Side-chain swaps in a minibinder against prophage minor tail protein Z

The most distinctive residue of this site is an arginine on a target helix, which forms a salt bridge with the starting binder while also lying against its nonpolar side chains. The target is prophage minor tail protein Z from Desulfovibrionaceae, possibly just one domain of it. All structures and binding outcomes here are computed, not measured.

Target sequence: MASVYLQTNTLEVERIAQQFAATKGQVQKASRRAVRKLVRWVQSISLREASRDTGIKRKILKHRLRMSVNGNQFTARVWYGLNAIPLSAMGPKQTKTGVSAGPVDRRHAFIVRHGAKGQVYRRVHRDQRLPLAIQYENIADEFRRILLTDISLRFERMFSKYFEQELRWEVRRAA

Starting binder: MKIKLSVKFKLKKGIVKVERKIELDDNNSVTLIFTFNQPYDKEKEKELLEEIKETAKKIAKQRLQ

Folding the sequences together gives this model.
Amino acid sequence: MASVYLQTNTLEVERIAQQFAATKGQVQKASRRAVRKLVRWVQSISLREASRDTGIKRKILKHRLRMSVNGNQFTARVWYGLNAIPLSAMGPKQTKTGVSAGPVDRRHAFIVRHGAKGQVYRRVHRDQRLPLAIQYENIADEFRRILLTDISLRFERMFSKYFEQELRWEVRRAA
Amino acid sequence: MKIKLSVKFKLKKGIVKVERKIELDDNNSVTLIFTFNQPYDKEKEKELLEEIKETAKKIAKQRLQ
Repeated sequence: MASVYLQTNTLEVERIAQQFAATKGQVQKASRRAVRKLVRWVQSISLREASRDTGIKRKILKHRLRMSVNGNQFTARVWYGLNAIPLSAMGPKQTKTGVSAGPVDRRHAFIVRHGAKGQVYRRVHRDQRLPLAIQYENIADEFRRILLTDISLRFERMFSKYFEQELRWEVRRAA
Repeated sequence: MKIKLSVKFKLKKGIVKVERKIELDDNNSVTLIFTFNQPYDKEKEKELLEEIKETAKKIAKQRLQ
């Protein structure tokens, strides 16, 4: 097992609270609202950037991202399901040269229907009928990059931004 | 009142867990857990570890600025 741990610097957040002369209750409320905004930002960035990078519609990618917020424990979880997406789940259409599924054109692939459900195959060896390989589209690298760069590098700044916004509102409405 | 922000990267057999924690006080915290699962691949795991290390370095550098 490998792990990396970093302790954070909270000076900016504490400076903001002091600047507004905020009470402990105001800070707590602002923090909770800022976390909710932050979770929404994480979801939005994940789906938008992954859809842009993969060409796969957000509707399909949304099934691979789960968000939950537990108000009692103030826990928010973001889960990424990064197993490859079967082309059968991407609106596959038979073409002259293969199968088209969303942004993907898979040469020499074909659809085999078993009742209402179809599966997308390609022959493992082009000169043999069998065996067949189910066709998938990988998404793991795109989501991993988004998490490690777009989200991880901006996380603390985005929280501080949302915290200041929410704290300003809490302080003003108490006045 | 002290608000603490932390980040932890964990990698185990193709499962990456990134925890971002915001501590509001002793009894209240918010934890964002980014967990994803990918098929185990020893060479991919090495690449991922290096990418995680680079990200951690960038985060640490940002804090010094």

The 65-residue binder has three strands and a helix, and its first and third strands pair with target strands. Each design is made from the working design, meaning the best one so far.

1. L24D changes the binder's second strand, where Leu24 rests against target Ser31. The predicted effect on binding is unfavorable, so the start remains the working design. The variant has no reliable pose from which to read contacts, but a plausible cost is that aspartate must shed water to occupy a place suited to leucine.

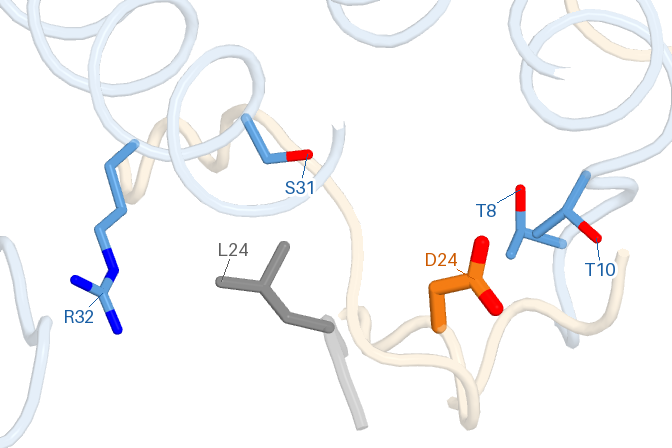
L24D is laid onto the earlier pose near target Thr8, Thr10, Ser31 and Arg32, with the old side chain gray, the new one orange and target residues blue. Here and below, any dashes link polar atoms that lie close in one sampled model; only those that persist from model to model count as bonds in the text.

2. In K8I+F36E, the binder gives up Lys8, which touches target Tyr5, and Phe36, which meets target Leu82, Arg144 and Leu147. The pair is classed as reducing predicted affinity and is dropped. No trustworthy complex emerges. Glutamate might pair with the arginine, but the flanking leucines probably make poor company for a charge. The lysine swap may also contribute.

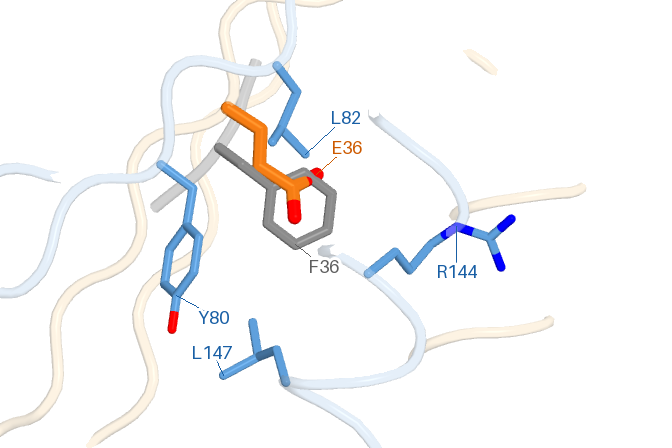
F36E is overlaid on the earlier pose with target Tyr80, Leu82, Arg144 and Leu147.

3. F9V+I59H alters binder Phe9, which pairs its backbone with target Val4 and contacts both Val4 and Leu148, and binder Ile59, which lies against target Leu6 and Ser152. The computed outcome is a decline in binding, and neither swap stays. The binder's placement is uncertain. Valine may leave a gap and histidine may be too polar, but the effects cannot be separated.

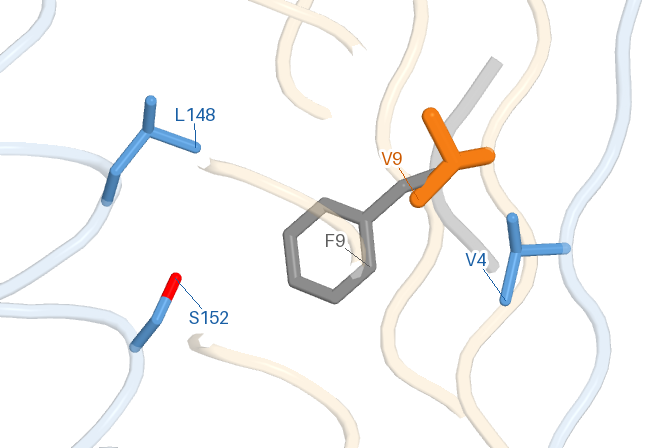
F9V is shown with target Val4, Leu148 and Ser152.

4. L11N+D25Q replaces binder Leu11, backbone-paired with target Ala2, and binder Asp25, hydrogen-bonded to target Gln28. The double swap is predicted to compromise affinity and is set aside. With no dependable pose, any reason is tentative: asparagine is a poorer strand former than leucine, and the longer glutamine may not reproduce aspartate's hydrogen bond.

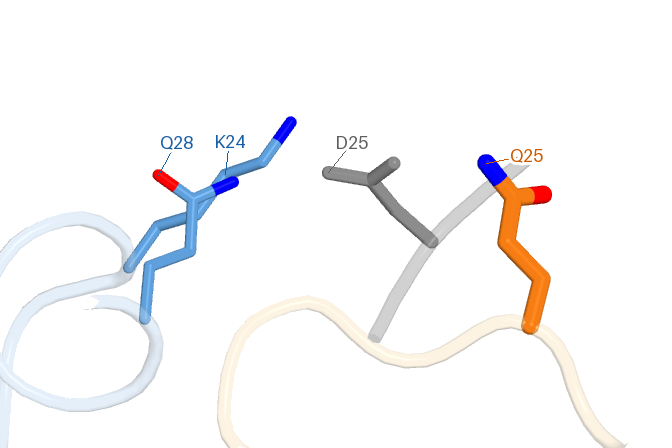
D25Q is laid onto the earlier pose beside target Lys24 and Gln28.

5. F9T+L32F changes binder Phe9, between target Val4 and Leu148, and binder Leu32, which contacts target Ala76 and Phe155. Given these swaps, the variant is expected to fall short of the working design, which stays as it is. The complex cannot be modelled with confidence. Threonine could underfill one site, phenylalanine could crowd the other, or both.

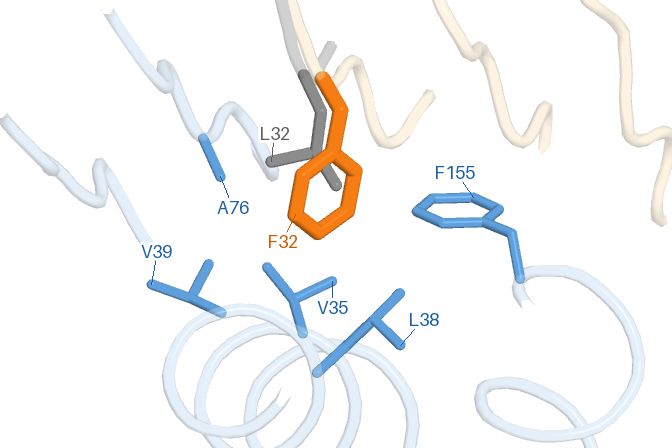
L32F is shown among target Val35, Leu38, Val39, Ala76 and Phe155.

6. S6G+L11V edits the binder's first strand, where Ser6 only grazes target Leu6 and Thr8, and binder Leu11 pairs with the backbone of target Ala2. This leaves about an equally good binder in the prediction, and the working design is unchanged. Glycine stays marginal to the interface and valine keeps the pairing. That likely explains the tolerance, since a backbone hydrogen bond needs no particular side chain and valine suits strands.

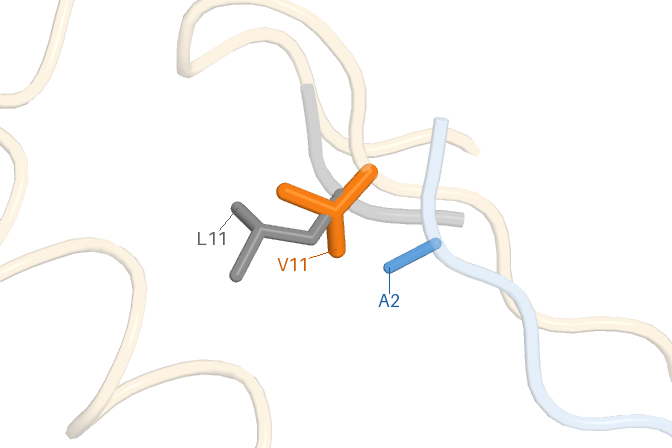
L11V is shown next to target Ala2.

7. L48I changes the binder's helix, where Leu48 leans on target Arg144. The predicted effect on binding is favorable, and this becomes the working design. Ile48 touches the same arginine. Elsewhere, binder Ser6, Leu24 and Leu32 gain contact with target Tyr5, Gln28 and Val35, respectively, while binder Ile59 loses target Ser152. The local contact does not explain the gain, though the different branching may subtly reseat the binder.

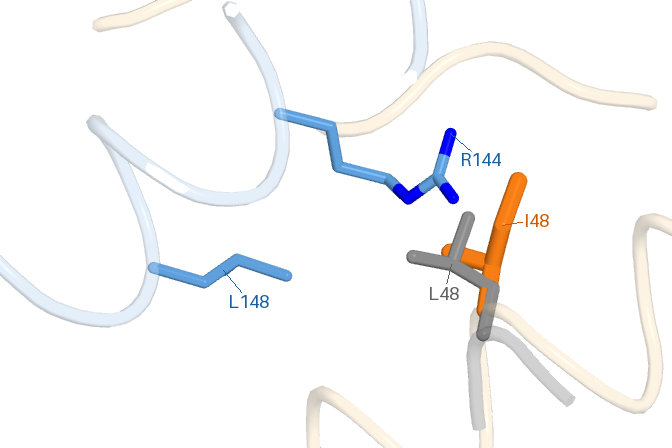
L48I is shown with target Arg144 and Leu148.

8. F9N+I52L swaps binder Phe9 and Ile52, which both lie against target Val4 and Leu148, one from a strand and one from the helix. The design is classed as sharply reducing predicted affinity and is discarded. No credible pose results. A small polar amide and a reshaped neighbor probably disrupt this shared hydrophobic cluster, in unknown proportions.

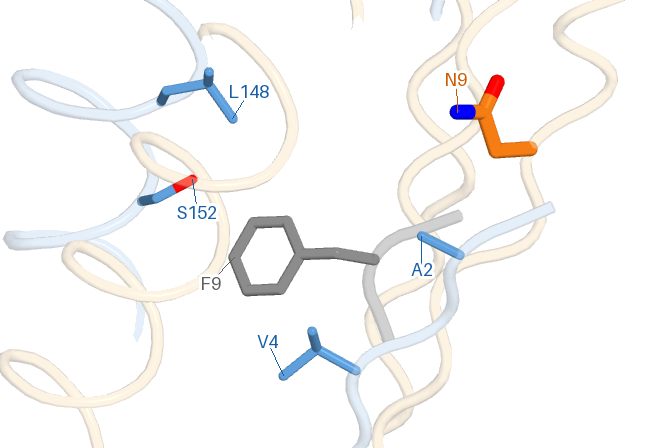
F9N is overlaid on the earlier pose with target Ala2, Val4, Leu148 and Ser152.

9. L5Q+L24F replaces binder Leu5, which is backbone-paired with target Thr8 and touches Thr10, Glu156 and Phe159, and binder Leu24, now against target Gln28 and Ser31. The computed outcome is an improvement in binding, and both swaps are carried forward. Gln5 keeps the pairing and the Thr10 contact, trading the others for a hydrogen bond to the backbone of target Asn9. Phe24 leaves Gln28, keeps Ser31 and reaches target Val13, Val27, Phe159 and Phe163. Filling that nonpolar pocket is an attractive explanation, consistent with L24D, but neither swap is tested alone.

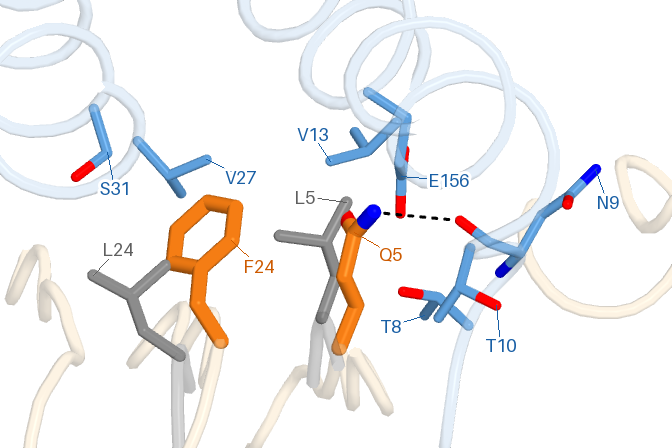
L5Q+L24F is shown with target Thr8, Asn9, Thr10, Val13, Val27, Ser31 and Glu156.

10. T31Y+E51F changes binder Thr31, backbone-bonded to target Phe74 and Ala76, and binder Glu51, which forms the salt bridge with target Arg144. The pair is predicted to compromise affinity and is not kept. Tyr31 retains the backbone bonds and adds target Thr75, while Phe51 meets target Arg145, Leu148 and Thr149. The salt bridge is gone, and the added surface may not repay its loss, although the tyrosine could carry its own cost.

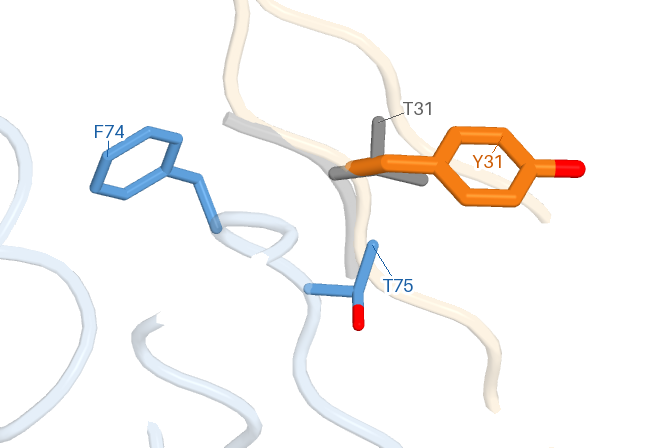
T31Y is shown beside target Phe74 and Thr75.

11. F9L changes only binder Phe9, whose backbone bonds to target Ser3 and Val4 and whose ring contacts target Val4 and Leu148. Given this swap, the variant is expected to fall far short of the working design and is rejected. Leu9 keeps only the backbone pairing with Val4. Binder Lys10 picks up target Ser3, and binder Ile3 loses target Thr10. Hydrophobicity alone seems insufficient: the site apparently needs the ring's reach, which also fits the valine, threonine and asparagine designs.

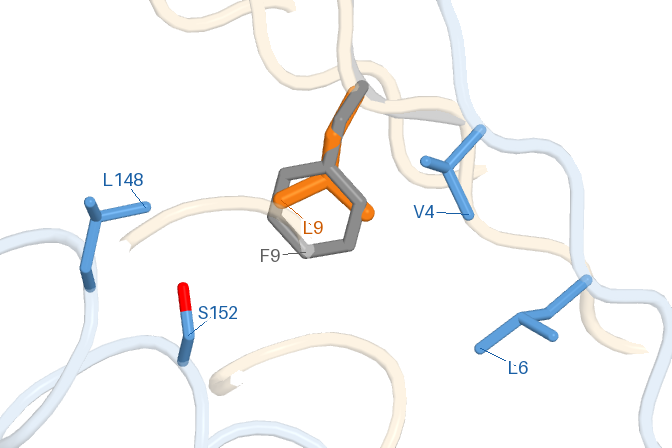
F9L is shown with target Val4, Leu6, Leu148 and Ser152.

12. P39N+I48E replaces binder Pro39, a loop residue touching target Asn83, and binder Ile48, against target Arg144. It leaves a much weaker binder in the prediction, so both residues stay as they were. The pose is too uncertain to interpret. A looser loop or lost nonpolar contact could be responsible. As with F36E, offering this arginine a nearby acid guarantees nothing.

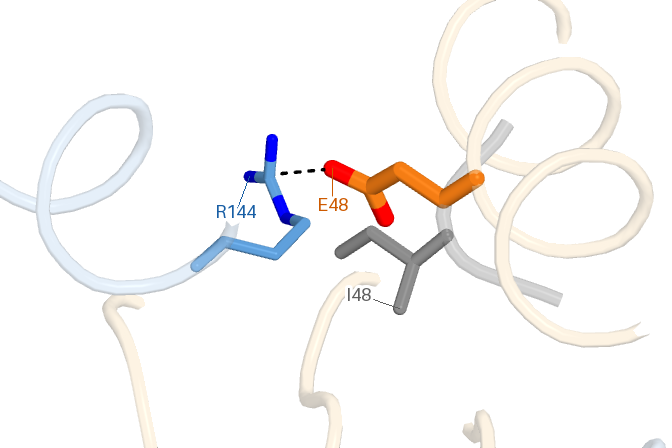
I48E is shown beside target Arg144.

13. M1I+S6G alters binder Met1, which contacts target Lys24 and Val27, and binder Ser6, which now touches target Tyr5. The predicted effect on binding is strongly unfavorable, and the pair is dropped. Ile1 keeps the same partners, while Gly6 loses Tyr5. Binder Leu32 also loses target Val35, and binder Arg63 gains target Asn9. These modest shifts do not readily explain so large a drop. S6G is tolerated in design 6, but with a different background and partner swap, so the blame cannot be assigned.

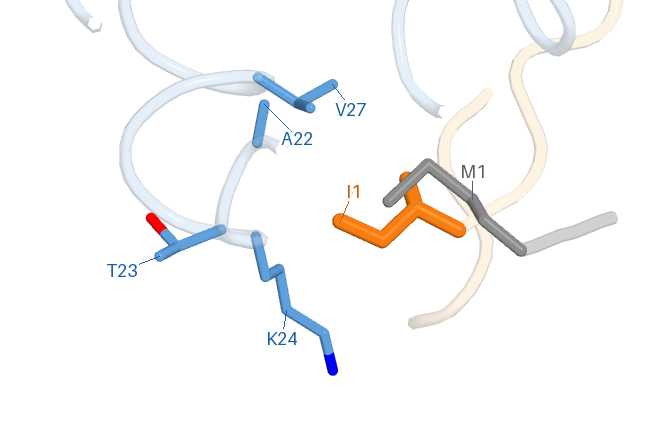
M1I is shown with target Ala22, Thr23, Lys24 and Val27.

14. D25M replaces binder Asp25, which in the working design only brushes target Lys24. The swap is classed as greatly reducing predicted affinity and is not adopted. Met25 settles against Lys24, and binder Asn28 and Phe34 gain target Phe74 and Tyr80. However, binder Phe9, Leu32 and Phe36 lose their respective links to target Ser3, Val35 and Phe143. Aspartate may support the turn that follows it or offer useful charge near the lysine, and either would fit the D25Q design too.

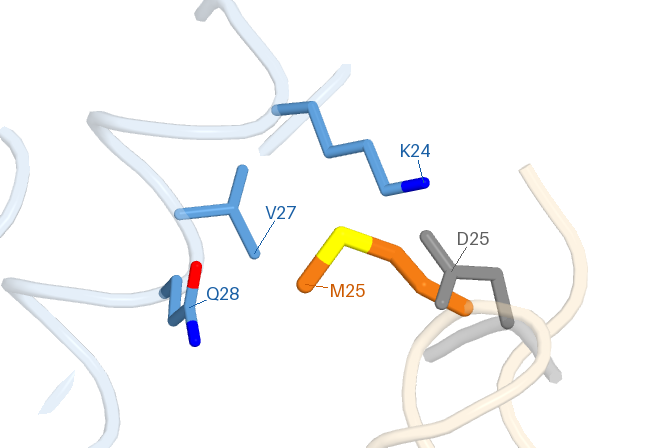
D25M is shown with target Lys24, Val27 and Gln28.

15. L11I+L32I changes the branching of binder Leu11, paired with target Ala2, and binder Leu32, which sits among target Val35, Leu38, Ala76 and Phe155. The computed outcome is a decline in binding, so the leucines stay. Ile11 adds side-chain contact with Ala2, but Ile32 no longer reaches Leu38. Among other shifts, binder Asn37 loses its backbone bond to target Tyr80. A shape preference at binder position 32 would fit both this and L32F, though neither is isolated.

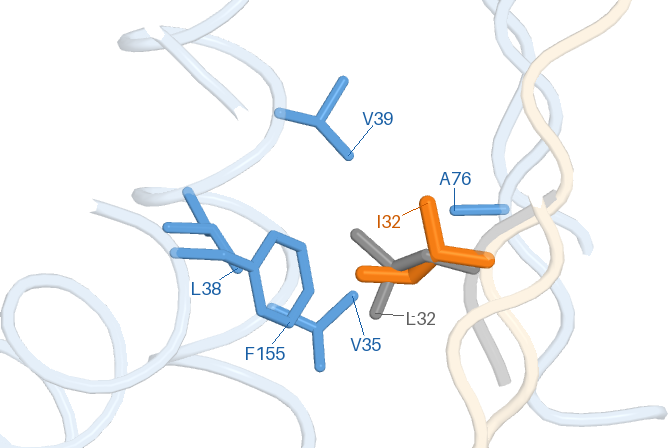
L32I is shown among target Val35, Leu38, Val39, Ala76 and Phe155.

16. F36L+N37Q edits the end of the binder's third strand. Phe36 contacts target Tyr80, Leu82, Phe143, Arg144 and Leu147, while binder Asn37 touches target Trp79 and pairs with the backbone of Tyr80 and Leu82. The double swap is predicted to boost affinity and joins the working design. Leu36 keeps every partner except Phe143, and Gln37 retains its contacts while adding a hydrogen bond to Trp79. Binder Ile52 loses target Val4. The longer amide may supply the gain while leucine fills the pocket adequately, but the credit belongs to the pair.

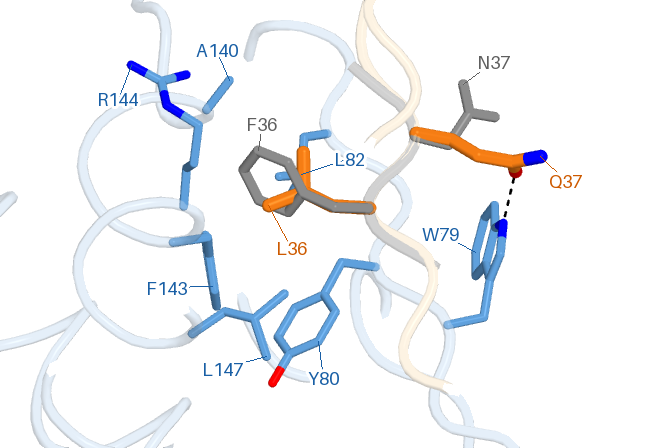
F36L+N37Q is shown with target Trp79, Tyr80, Leu82, Ala140, Phe143, Arg144 and Leu147.

17. L36D replaces binder Leu36, which nestles among target Tyr80, Leu82, Arg144 and Leu147. Given this swap, the variant is expected to bind far less well than the working design and is discarded. Asp36 makes only glancing contact with target Leu82 and Ala140, and changes elsewhere include binder Phe34 losing target Ile151. A short, charged side chain probably leaves this mostly nonpolar pocket unfilled, in line with the F36E design.

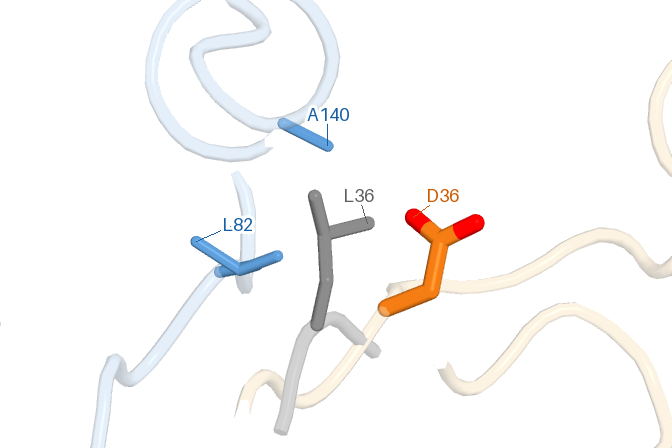
L36D is shown near target Leu82 and Ala140, with the old binder laid onto the new pose.

The best of the series is design 16, which carries L5Q+L24F+F36L+N37Q+L48I. It is predicted to bind far better than the start, and its interface is modelled with confidence.

Final binder: MKIKQSVKFKLKKGIVKVERKIEFDDNNSVTLIFTLQQPYDKEKEKEILEEIKETAKKIAKQRLQ

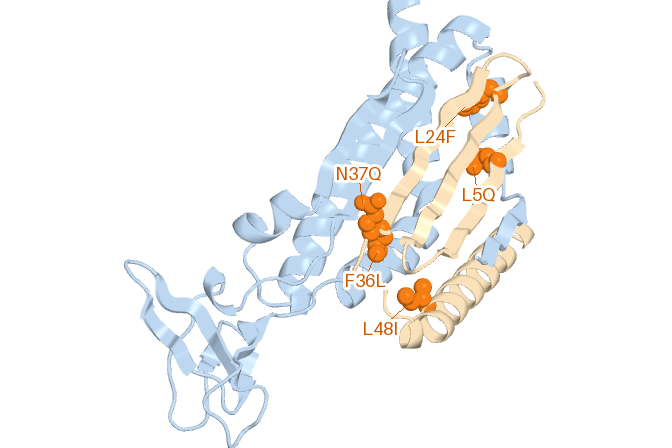
The whole final complex is shown with the target pale blue, the binder pale orange and the side chains that differ from the start as orange spheres.

For this target, the predictions favor a binder that pairs its backbone along target Ala2 to Thr8 and Phe74 to Leu82, then fills the neighboring nonpolar pockets with well-matched side chains. On the binder, that means phenylalanine at 9, isoleucine at 48, and a substantial hydrophobic residue at both 24 and 36. Paired swaps give less direct support to Phe24 with Gln5, Leu36 with Gln37, leucine at 32, and a Glu51 salt bridge to target Arg144.

The predictions disfavor shrinking binder Phe9, placing acids at binder positions 24, 36 and possibly 48, and replacing binder Asp25, however little of the target it touches. Extra hydrophobic contact is not reliably rewarded. It seems to help only where the shape fits and no useful polar residue is sacrificed.